Scientist: The target is a TfoX/Sxy family protein from Rhodobacterales, possibly a single domain of it: MFGGLAIYADGNIFALLMGSGNLMLKAKGDLAQALQDEGCTQFTYNTKSKIPTAMPYWTLPDAAMDDHELACGWARGSLRQNS

The starting binder is a nanobody, numbered sequentially along its chain: QVQLVESGGGPVEAGGSLRLSCAASGRTSSILAMAWFRQAPGKEREFLSVLILRYGIASIADSVKGRFTMSRDPAKITVYLQMNGLKPEDTAVYYCAAWTGEKEGSSQDPNVYGDWGQGTQVTVSS

Modelled complex:
Amino acid sequence: MFGGLAIYADGNIFALLMGSGNLMLKAKGDLAQALQDEGCTQFTYNTKSKIPTAMPYWTLPDAAMDDHELACGWARGSLRQNS
Amino acid sequence: QVQLVESGGGPVEAGGSLRLSCAASGRTSSILAMAWFRQAPGKEREFLSVLILRYGIASIADSVKGRFTMSRDPAKITVYLQMNGLKPEDTAVYYCAAWTGEKEGSSQDPNVYGDWGQGTQVTVSS
Repeated sequence: MFGGLAIYADGNIFALLMGSGNLMLKAKGDLAQALQDEGCTQFTYNTKSKIPTAMPYWTLPDAAMDDHELACGWARGSLRQNS
Repeated sequence: QVQLVESGGGPVEAGGSLRLSCAASGRTSSILAMAWFRQAPGKEREFLSVLILRYGIASIADSVKGRFTMSRDPAKITVYLQMNGLKPEDTAVYYCAAWTGEKEGSSQDPNVYGDWGQGTQVTVSS
């Protein structure tokens, strides 16, 4: 477990809520590409080797930080992909 | 510390509806997520739902999906559990819990939540 609160749907994680309050969405394929196109950052986790490991979790787009319905739209996409 | 007070429980006939409320007070700015659990006599606490307060995004347990909905008041730290199509097996004490970012783990694990209400009884008669 790499921190935060893992949010499960149908027995699968679809999001990570960090202690900072930031939400990370689990995404692969087309959804991950869409998040990347919006300028979102993919989460990385450092191991003892100090080599960052990319995890399939992404920040929300900046526009969604101030737009509740936009944030929900992205989250529903992750929920559909991971349920 | 955070204080949580559940309300809205009581007796209800099978097929009926109830809306539970959980009002938070104290250091409410530290709350990042809120959850509903229930505990029937002789059973372990069962996860029902979690809501991420900043975004209003909720996840619902499969056992109650389609019947229960979690939501929040946009103006204050209060969350709701709308319960429709109630069955006798829904009889339990319903608990509200808050997550403030101190414990890591699954949203479905009661041990990650540091603050709990005292519960509200829901009794569904057949």

What does the site look like?

Colleague: The binder's CDR3 runs along the target strand G4 to Y8, and CDR1 sits by the target's G19 and G21. CDR2 covers target L17 and L23 and reaches the helix carrying H68, A71, C72 and A75. All structures and binding effects here are computed, and no binder has been made or tested. Each mutant is compared with the template, the best design so far.

Scientist: What is your verdict on I57Y/G105L: a help, a hindrance, or neither?

Colleague: A large predicted hindrance. In CDR2, tyrosine 57 trades isoleucine's contacts with target A71, C72 and A75 for F14 and L79. In CDR3, G105 makes backbone hydrogen bonds to target G4 and A6, and leucine keeps only the second. Either loss could matter.

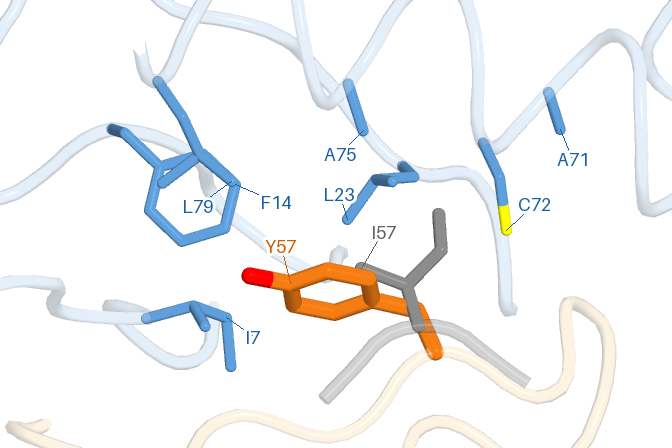
I57Y near target F14, A71, C72, A75 and L79, with the old side chain gray, the new one orange and target residues blue. Here and below, any dashes link polar atoms that lie close in one sampled model; the discussion ignores those that don't recur across predictions.

Scientist: Does W99Y/Y113R improve binding?

Colleague: No, predicted binding is worse. W99 in CDR3 spans target G4, L5, L17 and M18. The smaller tyrosine hydrogen-bonds to the L5 backbone but gives up G4 and M18, so lost coverage is a plausible cause. Binder position 113 only grazes L5 either way.

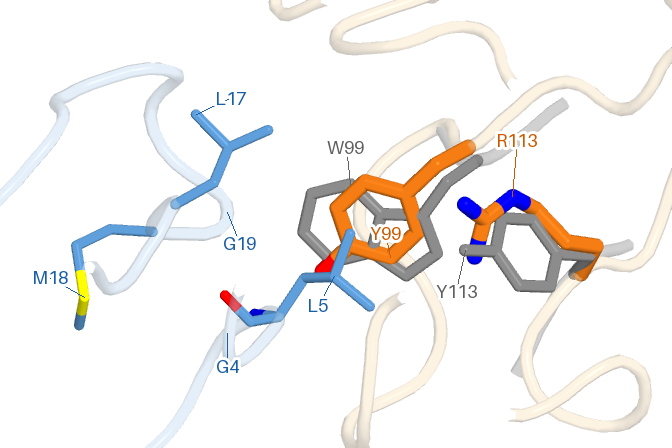
W99Y/Y113R with target G4, L5, L17 and M18.

Scientist: What would you expect from L32A/I57T?

Colleague: Expect weaker binding. Alanine 32 in CDR1 touches target L17 instead of G19 and G21. Threonine 57, smaller and more polar than isoleucine, loses target A71 and hardly reaches C72 or A75. Both changes probably leave hydrophobic contact unfulfilled.

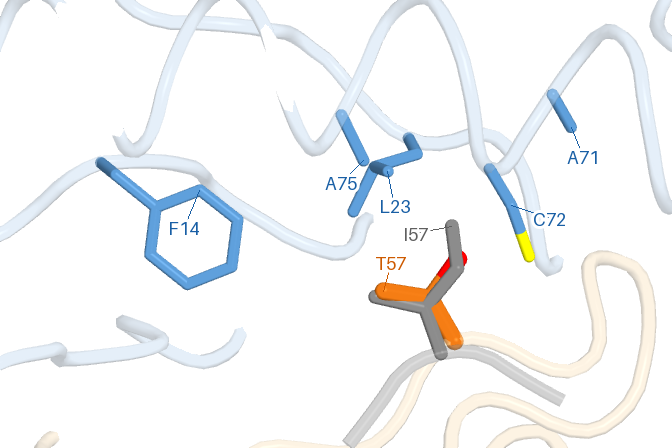
I57T beside target A71, C72 and A75.

Scientist: Would L32Y/S107L be a step backward?

Colleague: Yes, modelled binding worsens greatly. Tyrosine 32 shifts from target G19 to S20, keeping G21. Leucine 107 in CDR3 retains the contacts with target L5 and I7 and the backbone bond to A6, but lacks serine's additional hydrogen bond to A6. Their effects can't be separated here.

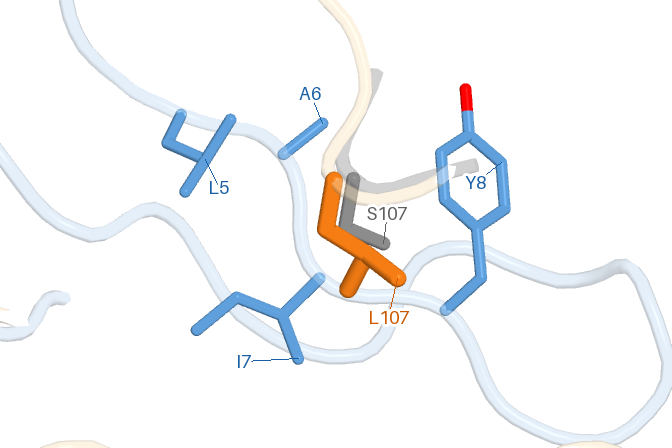
S107L along target L5, A6, I7 and Y8.

Scientist: What happens when the binder carries L32H/S107I?

Colleague: Predicted binding improves, and this becomes the template. Histidine 32 lies against target S20 and G21, and its polar ring can do what leucine's side chain cannot, hydrogen-bond to the G19 backbone. Isoleucine 107 gives up serine's extra bond but adds target Y8 to L5 and I7. Either gain may contribute.

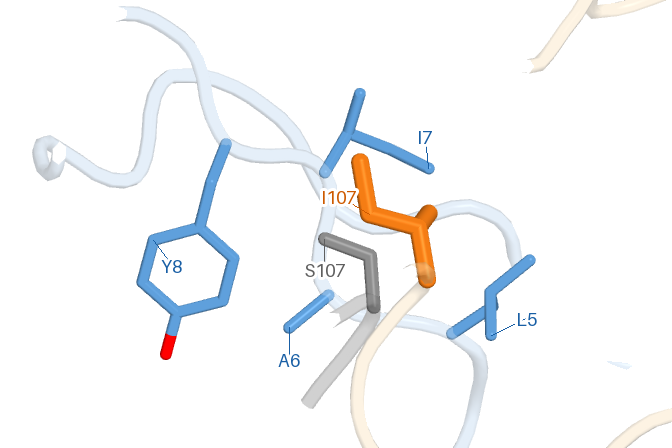
S107I along target L5, A6, I7 and Y8.

Scientist: And H32L/I57V: help, hindrance, or neither?

Colleague: Neither, by prediction, so the template stays. Leucine 32 loses the hydrogen bond to target G19, while valine 57 keeps isoleucine's contacts and adds target L23. The changes may offset each other, or both may be minor.

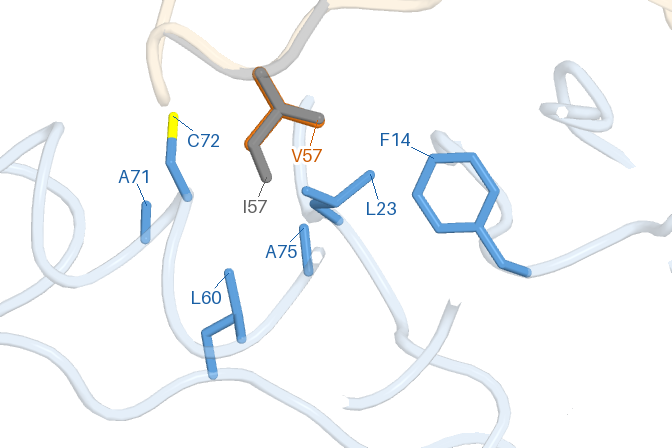
I57V among target F14, L23, A71, C72 and A75.

Scientist: Does R54S/Y55I/I107V improve binding?

Colleague: No, it is predicted to be much worse. In CDR2, serine 54 loses arginine's contacts with target G21, N22 and M65. Isoleucine 55 keeps target L23 but drops tyrosine's L60, A64, M65 and A71, and valine 107 loses Y8. All three side chains shrink, apparently leaving too much surface uncovered.

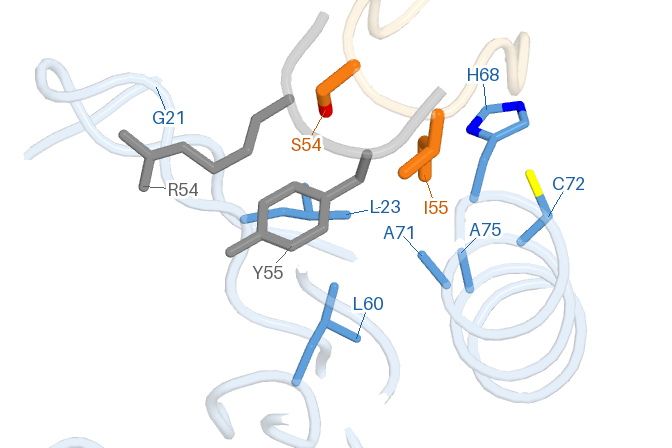
Y55I/R54S near target G21, L23, L60, H68 and A71.

Scientist: What would you expect from W99M/S106Y/V112I?

Colleague: Expect much weaker binding. Of tryptophan's four target partners, methionine 99 keeps only L5. Elsewhere in CDR3, tyrosine 106 gains contact with target M1, A6 and Y8, and position 112 stays against L5. Binder H32 also loses its bond to G19. I suspect the missing broad ring, though it isn't isolated.

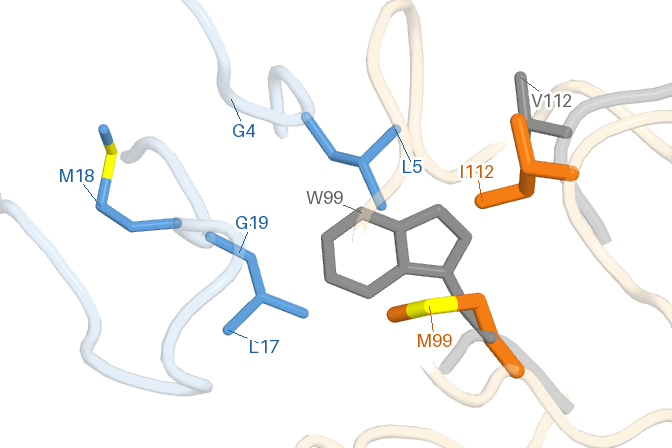
W99M/V112I with target G4, L5, L17 and M18.

Scientist: Would L53A/S59R/I107L be a step backward?

Colleague: No, the prediction is closer to standing still. Binder L53 only skims target H68, so alanine has little to lose. Arginine 59, also in CDR2, keeps the hydrogen bond to the target's Y8 backbone and adds F14, while leucine 107 loses Y8. Leucine therefore seems tolerable at 107, at least in this company.

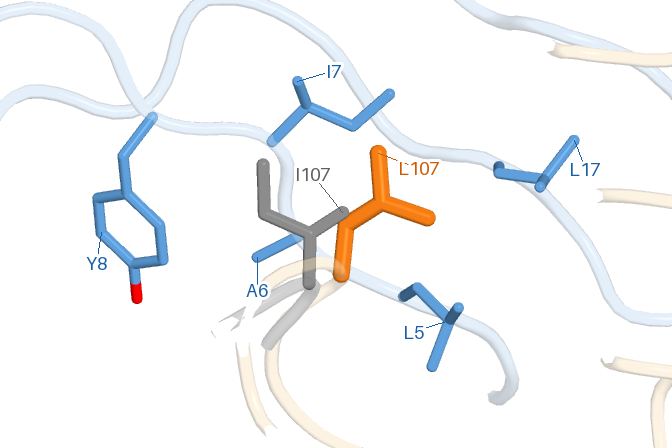
I107L along target L5, A6, I7 and Y8.

Scientist: What happens with H32Y/M34R/Y55F?

Colleague: Binding is predicted to deteriorate. Tyrosine 32 hydrogen-bonds to the target backbone at S20 instead of G19. Phenylalanine 55 keeps tyrosine's contacts, although binder R54 loses its bond to target N22. Position 34 in CDR1 has no consistent target contact before or after, so the contacts offer no clear culprit.

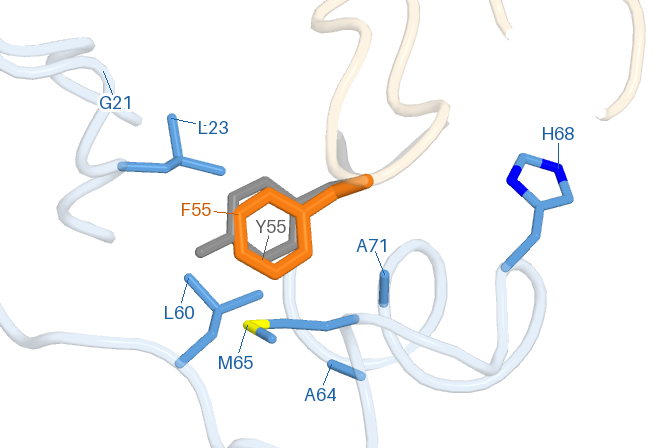
Y55F among target L23, L60, A64, M65 and A71.

Scientist: Your verdict on A33G/L53T/G105N?

Colleague: A major hindrance, in the model. Binder positions 33 and 53 have little target contact to begin with. Asparagine 105, like leucine earlier, keeps the backbone bond to target A6 and loses the one to G4. Glycine may permit a backbone shape or close approach that side chains obstruct.

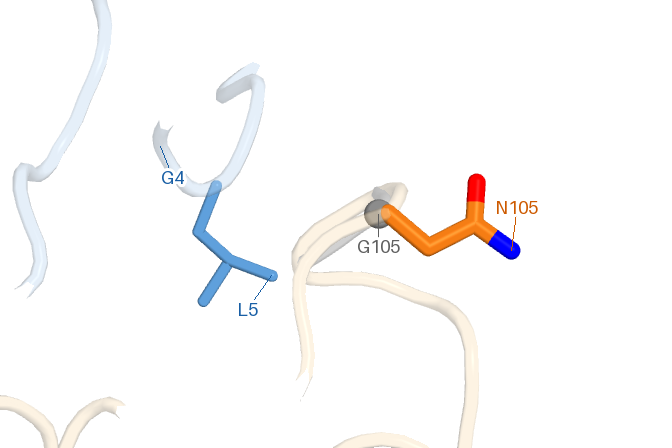
G105N beside target G4 and L5.

Scientist: Does Y55Q/G56S improve binding?

Colleague: Yes, by prediction, and both mutations join the template. Glutamine 55 still touches target L23, L60 and A71, and adds hydrogen bonds to the M65 backbone and to H68. Serine 56 rests against H68 and bonds to it through its own backbone, where glycine made only glancing contact. Binder R54 trades its N22 and H68 bonds for one to the M65 backbone and a salt bridge with target D66. This edge seems to suit polar partners.

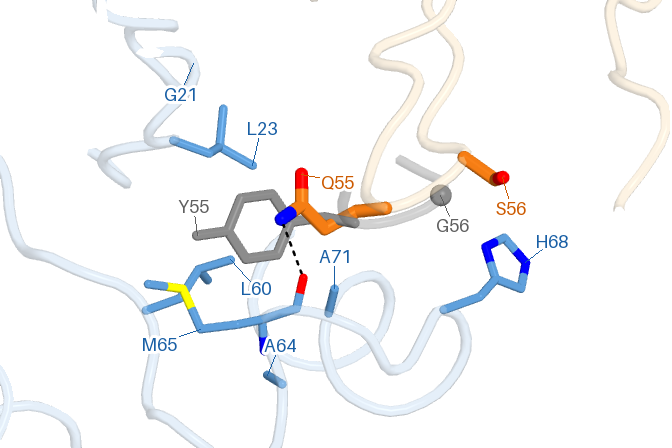
Y55Q/G56S near target L23, L60, M65, H68 and A71.

Scientist: What would you expect from R54P/S56N/I107N?

Colleague: Expect far weaker binding. Proline 54 has neither arginine's D66 salt bridge nor its M65 bond. Asparagine 56 loses the bond to target H68, and binder Q55 loses both of its hydrogen bonds. Asparagine 107 swaps nonpolar contact with target Y8 for a bond to its backbone. The dismantled CDR2 network is the likeliest explanation.

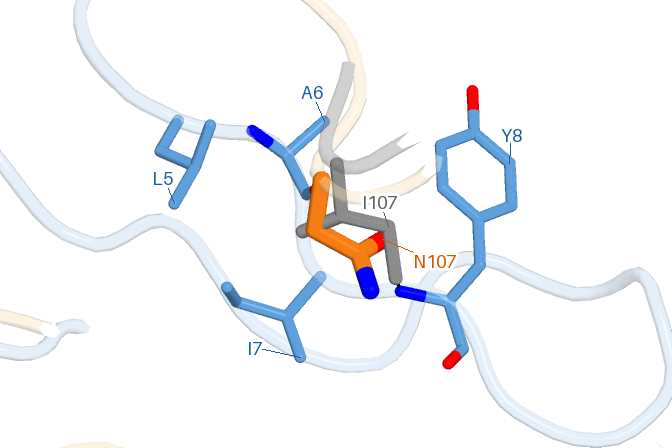
I107N along target L5, A6, I7 and Y8.

Scientist: Would A33V/I57V be a step backward?

Colleague: Yes, a large one in the prediction. In the template, A33 brushes target L5 and L17, and I57 touches A71. The mutant has no reliable bound arrangement, so its contacts can't be read. Valine 57 appeared in a neutral mutant earlier, which casts suspicion on the extra bulk at 33, but the background differs.

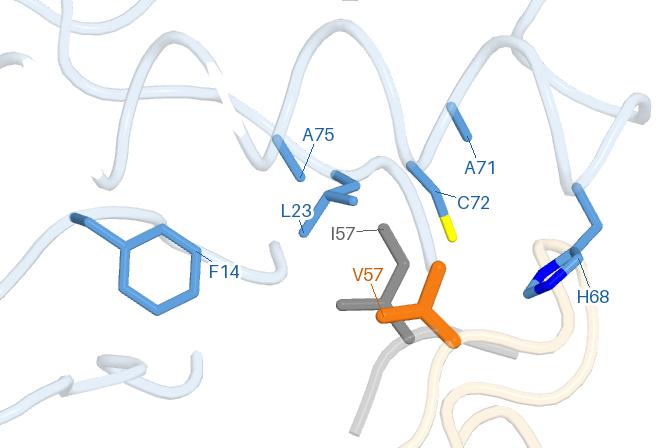
I57V near target A71, C72 and A75.

Scientist: What happens with W99Y/G105N?

Colleague: Predicted binding falls sharply. Tyrosine 99 again keeps target L5 and L17 but loses G4 and M18, and asparagine 105 again loses the backbone bond to G4. Both loosen contact with the same end of the target strand, which may compound the damage.

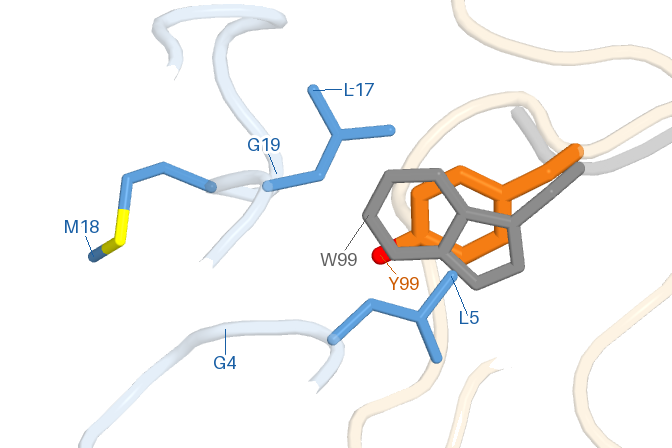
W99Y with target G4, L5, L17 and M18.

Scientist: Is I52V/S56T a help, a hindrance, or neither?

Colleague: Neither, as computed. Valine 52 in CDR2 loses target I7 but still covers L17 and L23. Threonine 56 preserves serine's contact and backbone bond with target H68. These conservative swaps apparently keep what matters, and the template is unchanged.

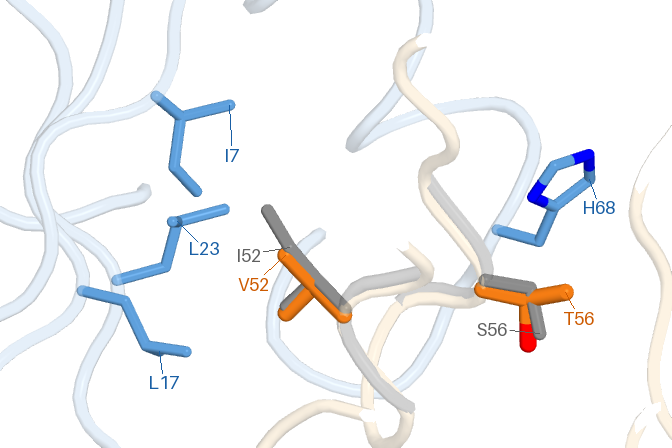
I52V/S56T with target I7, L17, L23 and H68.

Scientist: Does E104P/I107S/Q108F improve binding?

Colleague: Yes, predicted binding improves, and it becomes the template. In CDR3, proline 104 extends glutamate's contact with target G3 to G4. Serine 107 gives up target I7 and Y8 but restores the extra bond to A6. Phenylalanine 108 lies against Y8, which glutamine scarcely reached, and binder S106 gains a hydrogen bond to it. Aromatic contact may free position 107 for hydrogen bonding, though no single mutation can be credited.

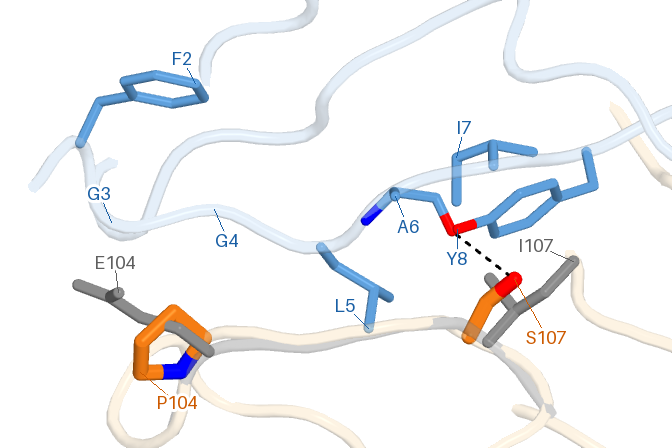
I107S/E104P along target G3 to Y8.

Scientist: Which design is best overall?

Colleague: That one, which carries L32H/Y55Q/G56S/E104P/Q108F relative to the start, with serine back at 107. Its interface is modelled confidently, and it is predicted to bind far better than the starting nanobody: QVQLVESGGGPVEAGGSLRLSCAASGRTSSIHAMAWFRQAPGKEREFLSVLILRQSIASIADSVKGRFTMSRDPAKITVYLQMNGLKPEDTAVYYCAAWTGEKPGSSFDPNVYGDWGQGTQVTVSS

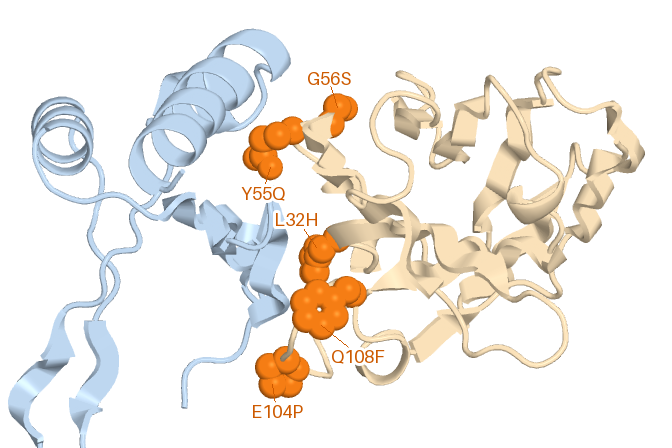
The whole final complex, with the target pale blue, the binder pale orange and side chains that differ from the start as orange spheres.

Scientist: So what does this target want from a binder?

Colleague: The predictions favor a CDR3 paired with the target strand at G4 and A6, using glycine at binder position 105, with a broad tryptophan at 99 over target L5, L17 and M18. Serine or isoleucine can serve at 107, with serine accompanied by P104 and F108 in the best design. In CDR2, they favor aliphatic side chains at 52 and 57, and R54, Q55 and serine or threonine at 56 to engage target M65, D66 and H68. Histidine at 32 suits the target's G19 backbone, though leucine seems tolerable.

They argue against replacing G105, shrinking W99, stripping R54, changing A33, or putting tyrosine at 32 or 57. Those warnings all come from combined mutations, and the repeated losses at 99 and 105 are among the best supported.